# Mutational analysis of a minibinder against a phosphotransferase IIB component

The target was the oligo-beta-mannoside-specific phosphotransferase enzyme IIB component from Bacillota.

Target sequence: MKKILLACSAGMSTSLLVSRMEEEAKARGIDAEIWAVTQDHVPSEMERADVLLIGPQMHFLKDKFSEIAEELKIPLDVIDHMAYGRVDGKAVLNQALELLSA

Starting binder sequence: GIEKDAEKLIEELKNVKTVNPDEAFEEFLGIIRKYEEVIRKSDKAYKEAKKILEKFLKELEKKAGPEEAEHFKSIYEFFLMMLEAIKNQ

Predicted structure:
């Protein structure tokens, strides 16, 4: 099971993005757990994640989370701004999977 | 047409009043997504959207403490990138 953590703001766009990523994973037969947390919960939730994707509006936290990701040996990236803006679950899932296969 | 939709876009953007970064982000994102085609097809809509976002977010950045100011800056940079990507499609 691939464990994909999103660091995003609370809001409808984040909930919809997770739902669309889950739909795409199911359609492709990919065994994934996908969830989102707000910035204060990211460090503790990273401990059980295989990959961290950071919402583009939280780009300012990338360096902080990169230090933790390096210790935990998990890949990290910022979600593509158009994929986030269009709530493109397929594109964001692909971004996570590419990091996992690197 | 496009001119009337551009006026609606500008009006909706100007009506955003929140001072919370997460709420501002979601409100602006929803409006920009709704008017994506208008922004692509109208230089006026694109330029006015940039002006409104810059004014709103920079004013909030000036009033914010250090961490929240970086948050508003990241939100503004996201919308700049999003608007330019829409325009170039």

All structures and effects on binding described here were predicted by computation, and none was measured.

## 1. E36→D and S74→N

Binder E36, in helix 2, formed a salt bridge with target R86, while binder S74, in helix 4, touched target F60 and hydrogen-bonded to its backbone. The mutations were expected to reduce affinity. N74 kept these contacts and added target Q57, but D36 lost touch with the target, suggesting that aspartate was too short.

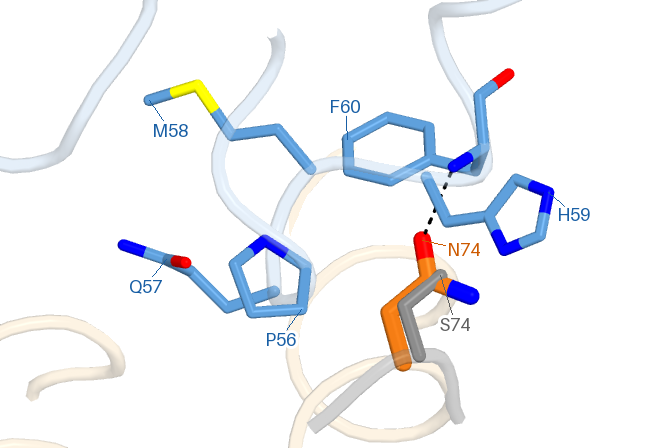
S74→N near target Q57 and F60, with the old side chain gray, the new one orange and target residues blue. Here and below, any dashes link polar atoms that lie close in one sampled model; a bond that most other predictions lack is treated as absent in the text.

## 2. E26→D, G30→P and H71→E

In binder helix 2, E26 touched target G11 and hydrogen-bonded to target S13, while G30 had no stable contact. H71, in helix 4, lay against target F60. The mutant was far less likely to bind, by the model, and had no reliable placement. Proline probably disrupted helix 2, although the other mutations may have contributed.

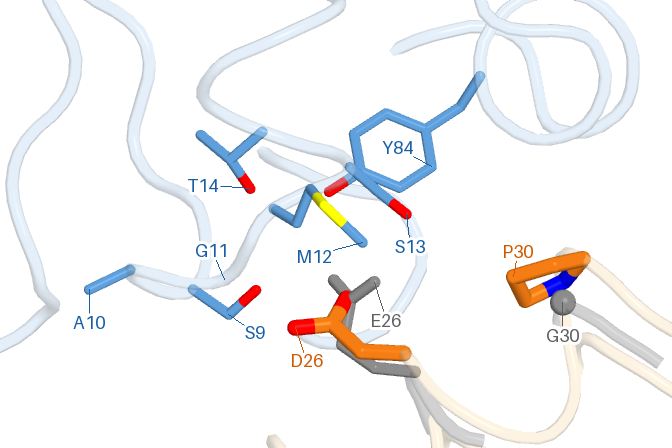
E26→D and G30→P near target G11, S13 and Y84.

## 3. S74→E and Q89→N

Binder S74 hydrogen-bonded to the backbone of target F60, and the binder's terminal Q89 to target R86. The predicted effect was strongly negative, with no credible bound structure. A charge beside the aromatic ring may have been costly, or asparagine too short to reach its partner.

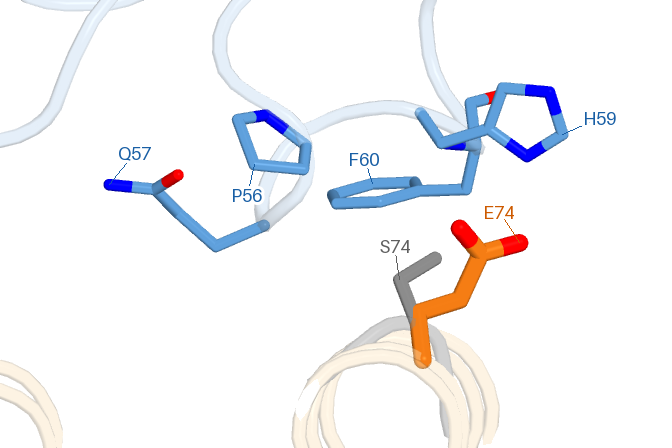
S74→E beside target H59 and F60.

## 4. E26→N, R40→Q and Q89→E

Binder E26 contacted target G11 and S13, Q89 bonded to target R86, and R40, in helix 2, had no stable partner. The mutant came out about level with the parent sequence in the prediction and was not retained. N26 hydrogen-bonded to the backbone of target A10, and E89 formed a salt bridge with target R86, apparently exchanging polar contacts of similar value.

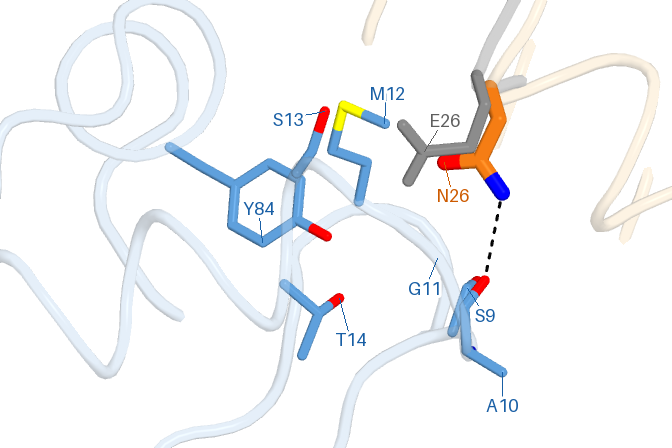
E26→N beside target A10, G11 and S13.

## 5. E36→W, E67→S and A85→H

Binder E36 paired with target R86. In helix 4, E67 hydrogen-bonded to target Q39 and A85 touched target M82. Predicted affinity was essentially unchanged, and the parent sequence was kept. W36 covered target M82, G85 and R86, H85 hydrogen-bonded to target H81, and S67 only grazed target F60. The added contacts may have offset the lost polar ones.

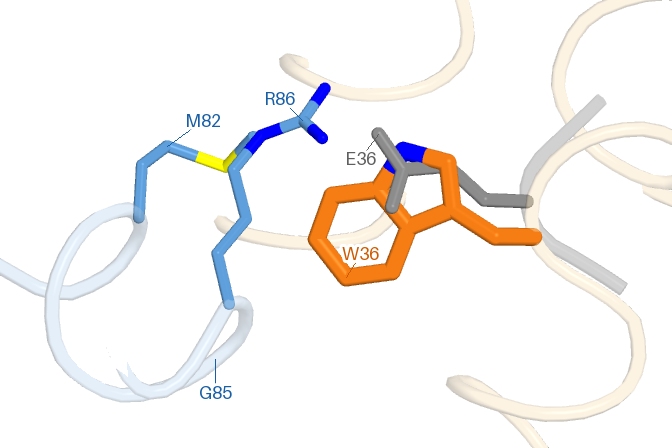
E36→W beside target M82, G85 and R86.

## 6. R33→S, E36→P and I75→V

In binder helix 2, R33 hydrogen-bonded to target S13 and the backbone of target G85, and E36 paired with target R86. I75, in helix 4, brushed target Q57. The mutations were predicted to destabilize the complex severely, and no dependable pose emerged. Serine probably lacked arginine's reach, while proline may have distorted the helix.

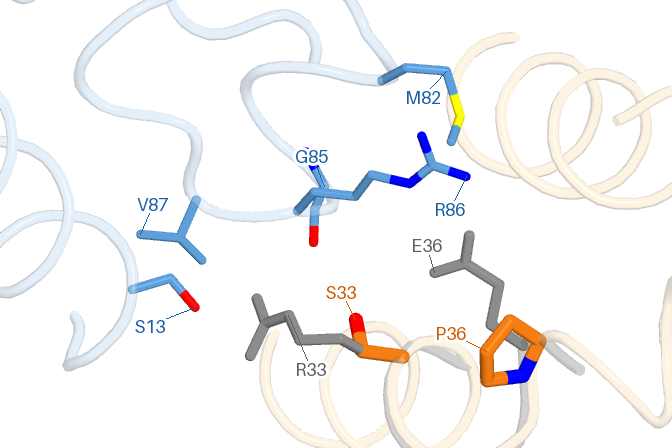
R33→S and E36→P overlaid on the parent's pose, near target S13, G85 and R86.

## 7. E26→D, H71→E and F78→M

Binder E26 contacted target G11 and S13, H71 touched target F60, and F78, in helix 4, rested against target P56 and H81. This mutant fell far behind in the prediction and could not be placed reliably. Removing two rings from helix 4 plausibly weakened its packing, though no mutation was tested alone.

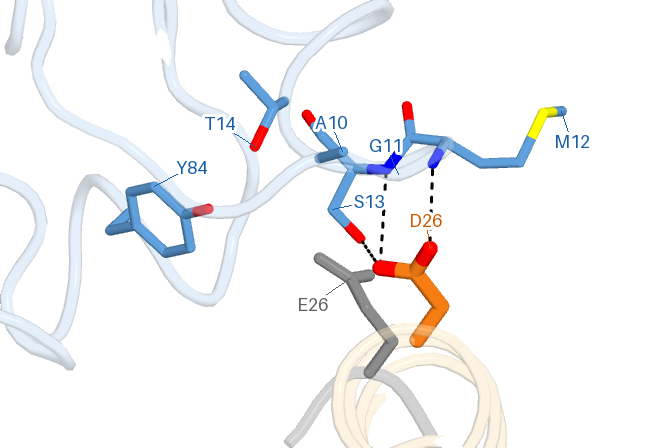
E26→D near target G11, M12 and S13.

## 8. M82→F and A85→E

Binder M82 and A85, both in helix 4, touched the target's own M82, and the former also met target G85. The pair was expected to enhance affinity, and both mutations entered the parent sequence. F82 and E85 kept the same partners. A rigid ring may have fitted better over the target glycine, which has no side chain to shield its backbone, but the two contributions were not separated.

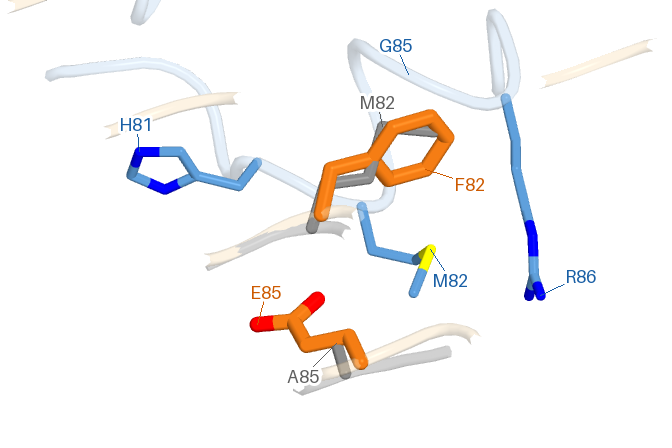
Binder M82→F and A85→E near target H81, M82 and G85.

## 9. F78→Y, F79→L and M81→K

In binder helix 4, F78 touched target P56 and H81, M81 touched target H81, and F79 had no stable target contact. The predicted effect was negative. Y78 and K81 preserved the packing partners, and Y78 added hydrogen bonds to the backbone of target H81 and G85, so the contacts alone did not explain the decline.

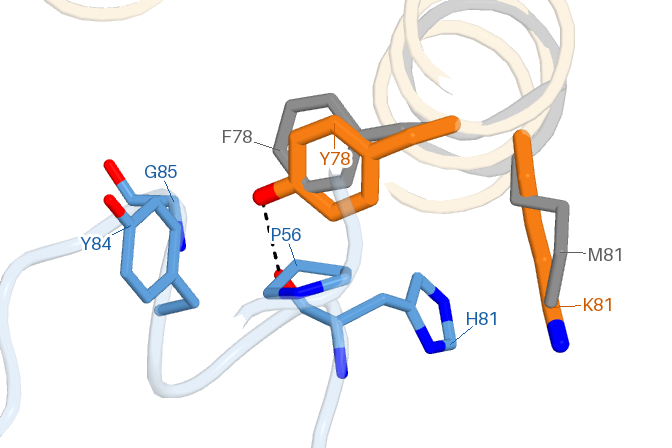
F78→Y and M81→K near target P56, H81 and G85.

## 10. E26→A and L29→Y

In binder helix 2, E26 touched target G11 and hydrogen-bonded to the side chain and backbone of target S13, while L29 lay against target Y84 and G85. By the model, binding became much less likely, with no trustworthy pose. Alanine's side chain cannot form hydrogen bonds, and tyrosine may have been too bulky for the leucine site.

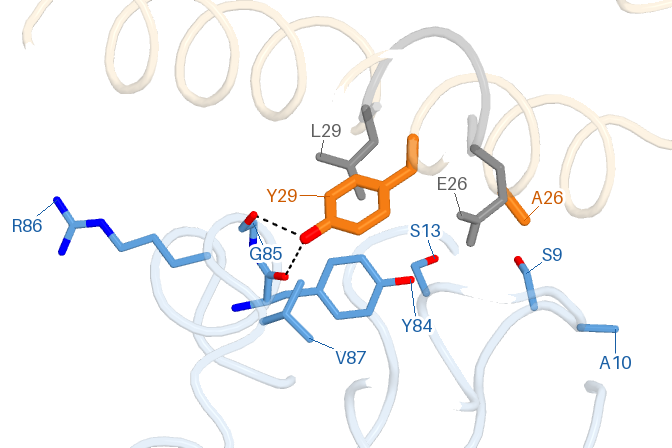
L29→Y and E26→A near target S13, Y84 and G85.

## 11. E7→N, F78→Y and I86→L

Binder E7, in helix 1, had no lasting target contact, F78 met target P56 and H81, and I86, in helix 4, grazed target M82. The mutations were predicted to destabilize the complex. Y78 again bonded to the target backbone, L86 remained marginal, and N7 found no partner. Burying the tyrosine hydroxyl may have cost more than its hydrogen bonds returned.

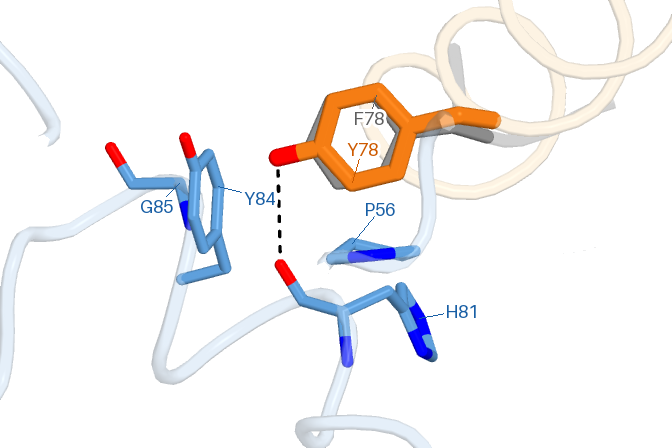
F78→Y among target P56, H81, Y84 and G85.

## 12. N15→G, F78→Y and I86→L

Binder N15, in helix 1, lacked a stable target contact, whereas F78 lay against target P56 and H81 and I86 brushed target M82. The mutant came out behind in the prediction. Y78 and L86 repeated their contacts from mutant 11, and G15 gained none. Three setbacks sharing F78→Y suggested that this site preferred a ring without a hydroxyl.

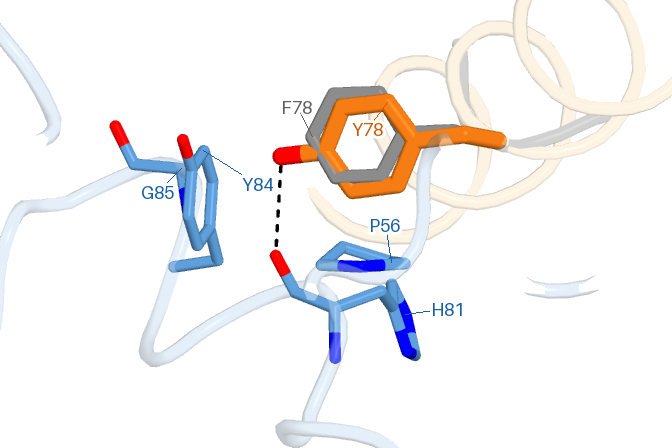
F78→Y beside target P56, H81 and G85.

## 13. E70→M, S74→Q and I75→S

In binder helix 4, E70 touched target F60, S74 bonded to that residue's backbone, and I75 grazed target Q57. The predicted effect was roughly neutral, leaving the parent sequence in place. M70 still touched target F60, Q74 bonded to the backbone of target H59 and F60, and S75 bonded to target Q57. These gains were perhaps cancelled as binder D22 and L29 lost contact with target S9 and Y84, respectively.

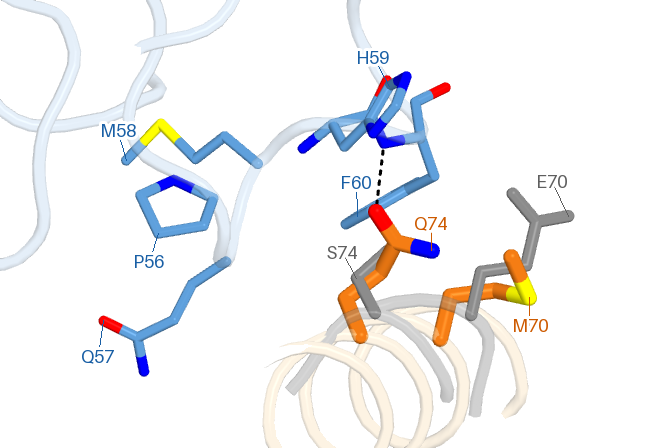
S74→Q and E70→M near target Q57, H59 and F60.

## 14. S74→A, F78→V and F82→I

Binder S74 bonded to the backbone of target F60, F78 met target P56 and H81, and F82 covered target M82 and G85. The mutations were expected to reduce affinity sharply. A74 lost the hydrogen bond, V78 reached only target P56, and I82 traded target G85 for H81. The smaller, β-branched valine and isoleucine probably filled the interface poorly, and both are imperfect helix formers.

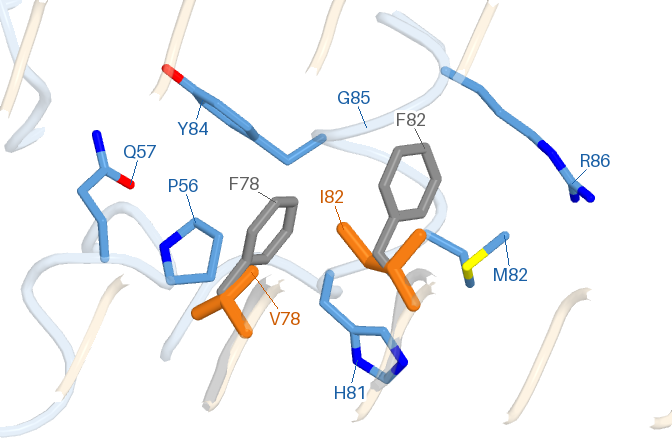
F78→V and F82→I near target P56, H81, M82 and G85.

## 15. E70→R and F82→E

Binder E70 rested on target F60, and F82 on target M82 and G85. The predicted effect was strongly negative, and no reliable complex was obtained. Putting a carboxylate in a largely nonpolar contact was a likely cause, although the charge reversal at binder position 70 could not be excluded.

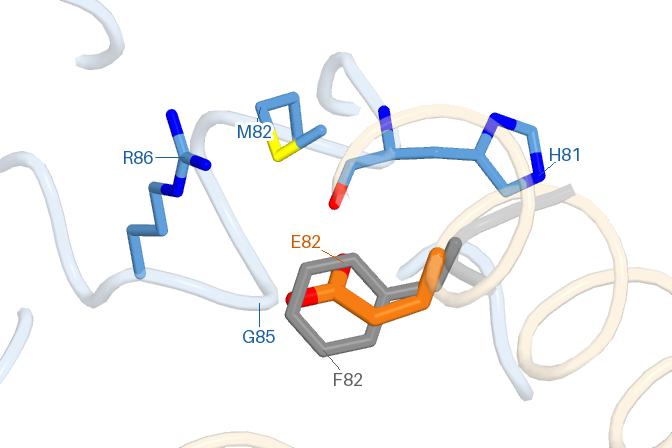
F82→E overlaid on the parent's pose, near target M82 and G85.

## 16. F25→V, E26→D and E67→K

Binder F25, in helix 2, touched target Q57 and Y84, E26 engaged target G11 and S13, and E67 bonded to target Q39. The mutant came out far ahead in the prediction and became the parent sequence. D26 kept the bonds to target S13, packed against target M12 and bonded to its backbone. V25 and K67 had no stable partners, while binder E77 gained a bond to target H59 and binder R33 lost its bond to target S13.

Aspartate often caps exposed backbone amides at the start of a helix, and may have done so here. Its earlier failures in mutants 2 and 7, which both also carried H71→E, suggested that context mattered, and the gain could not be assigned to one mutation.

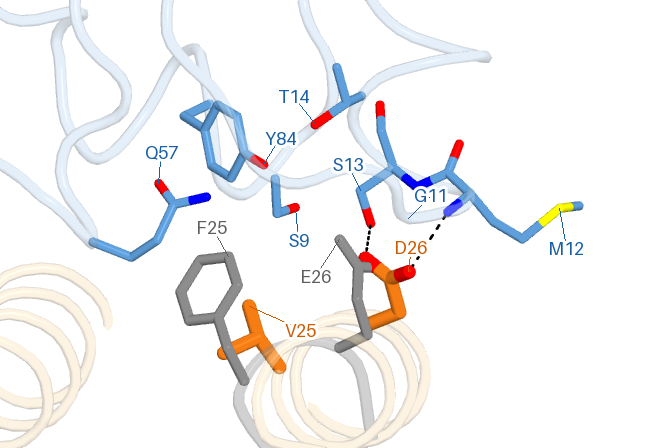
E26→D and F25→V near target G11, M12, S13, Q57 and Y84.

## What the predictions favored

The best design carried F25→V, E26→D, E67→K, M82→F and A85→E, and was predicted to bind far better than the starting binder.

Final sequence: GIEKDAEKLIEELKNVKTVNPDEAVDEFLGIIRKYEEVIRKSDKAYKEAKKILEKFLKELEKKAGPKEAEHFKSIYEFFLMFLEEIKNQ

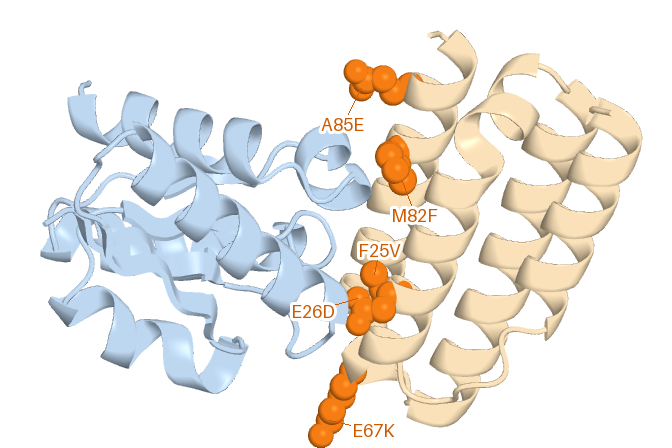
The final complex, with the target pale blue, the binder pale orange and side chains that differ from the start as orange spheres.

In binder helix 2, the predictions favored a short hydrogen-bond acceptor at position 26, facing target G11 to S13, with aspartate doing best alongside V25 and K67. The best design also kept leucine at 29 against target Y84, arginine at 33 against target G85, and a side chain at 36 long enough to reach target R86.

In binder helix 4, they favored phenylalanines at 78 and 82, covering target P56, H81, M82, Y84 and G85, with glutamate at 85 beside target H81. Around target F60, they favored histidine at binder position 71 and a neutral hydrogen-bonding residue, serine or glutamine, at 74.

Although mutations were always tested in groups, the predictions argued against prolines in helix 2, alanine at 26 combined with tyrosine at 29, tyrosine at 78, nonaromatic residues at 78 or 82, and glutamate at 71 or 74.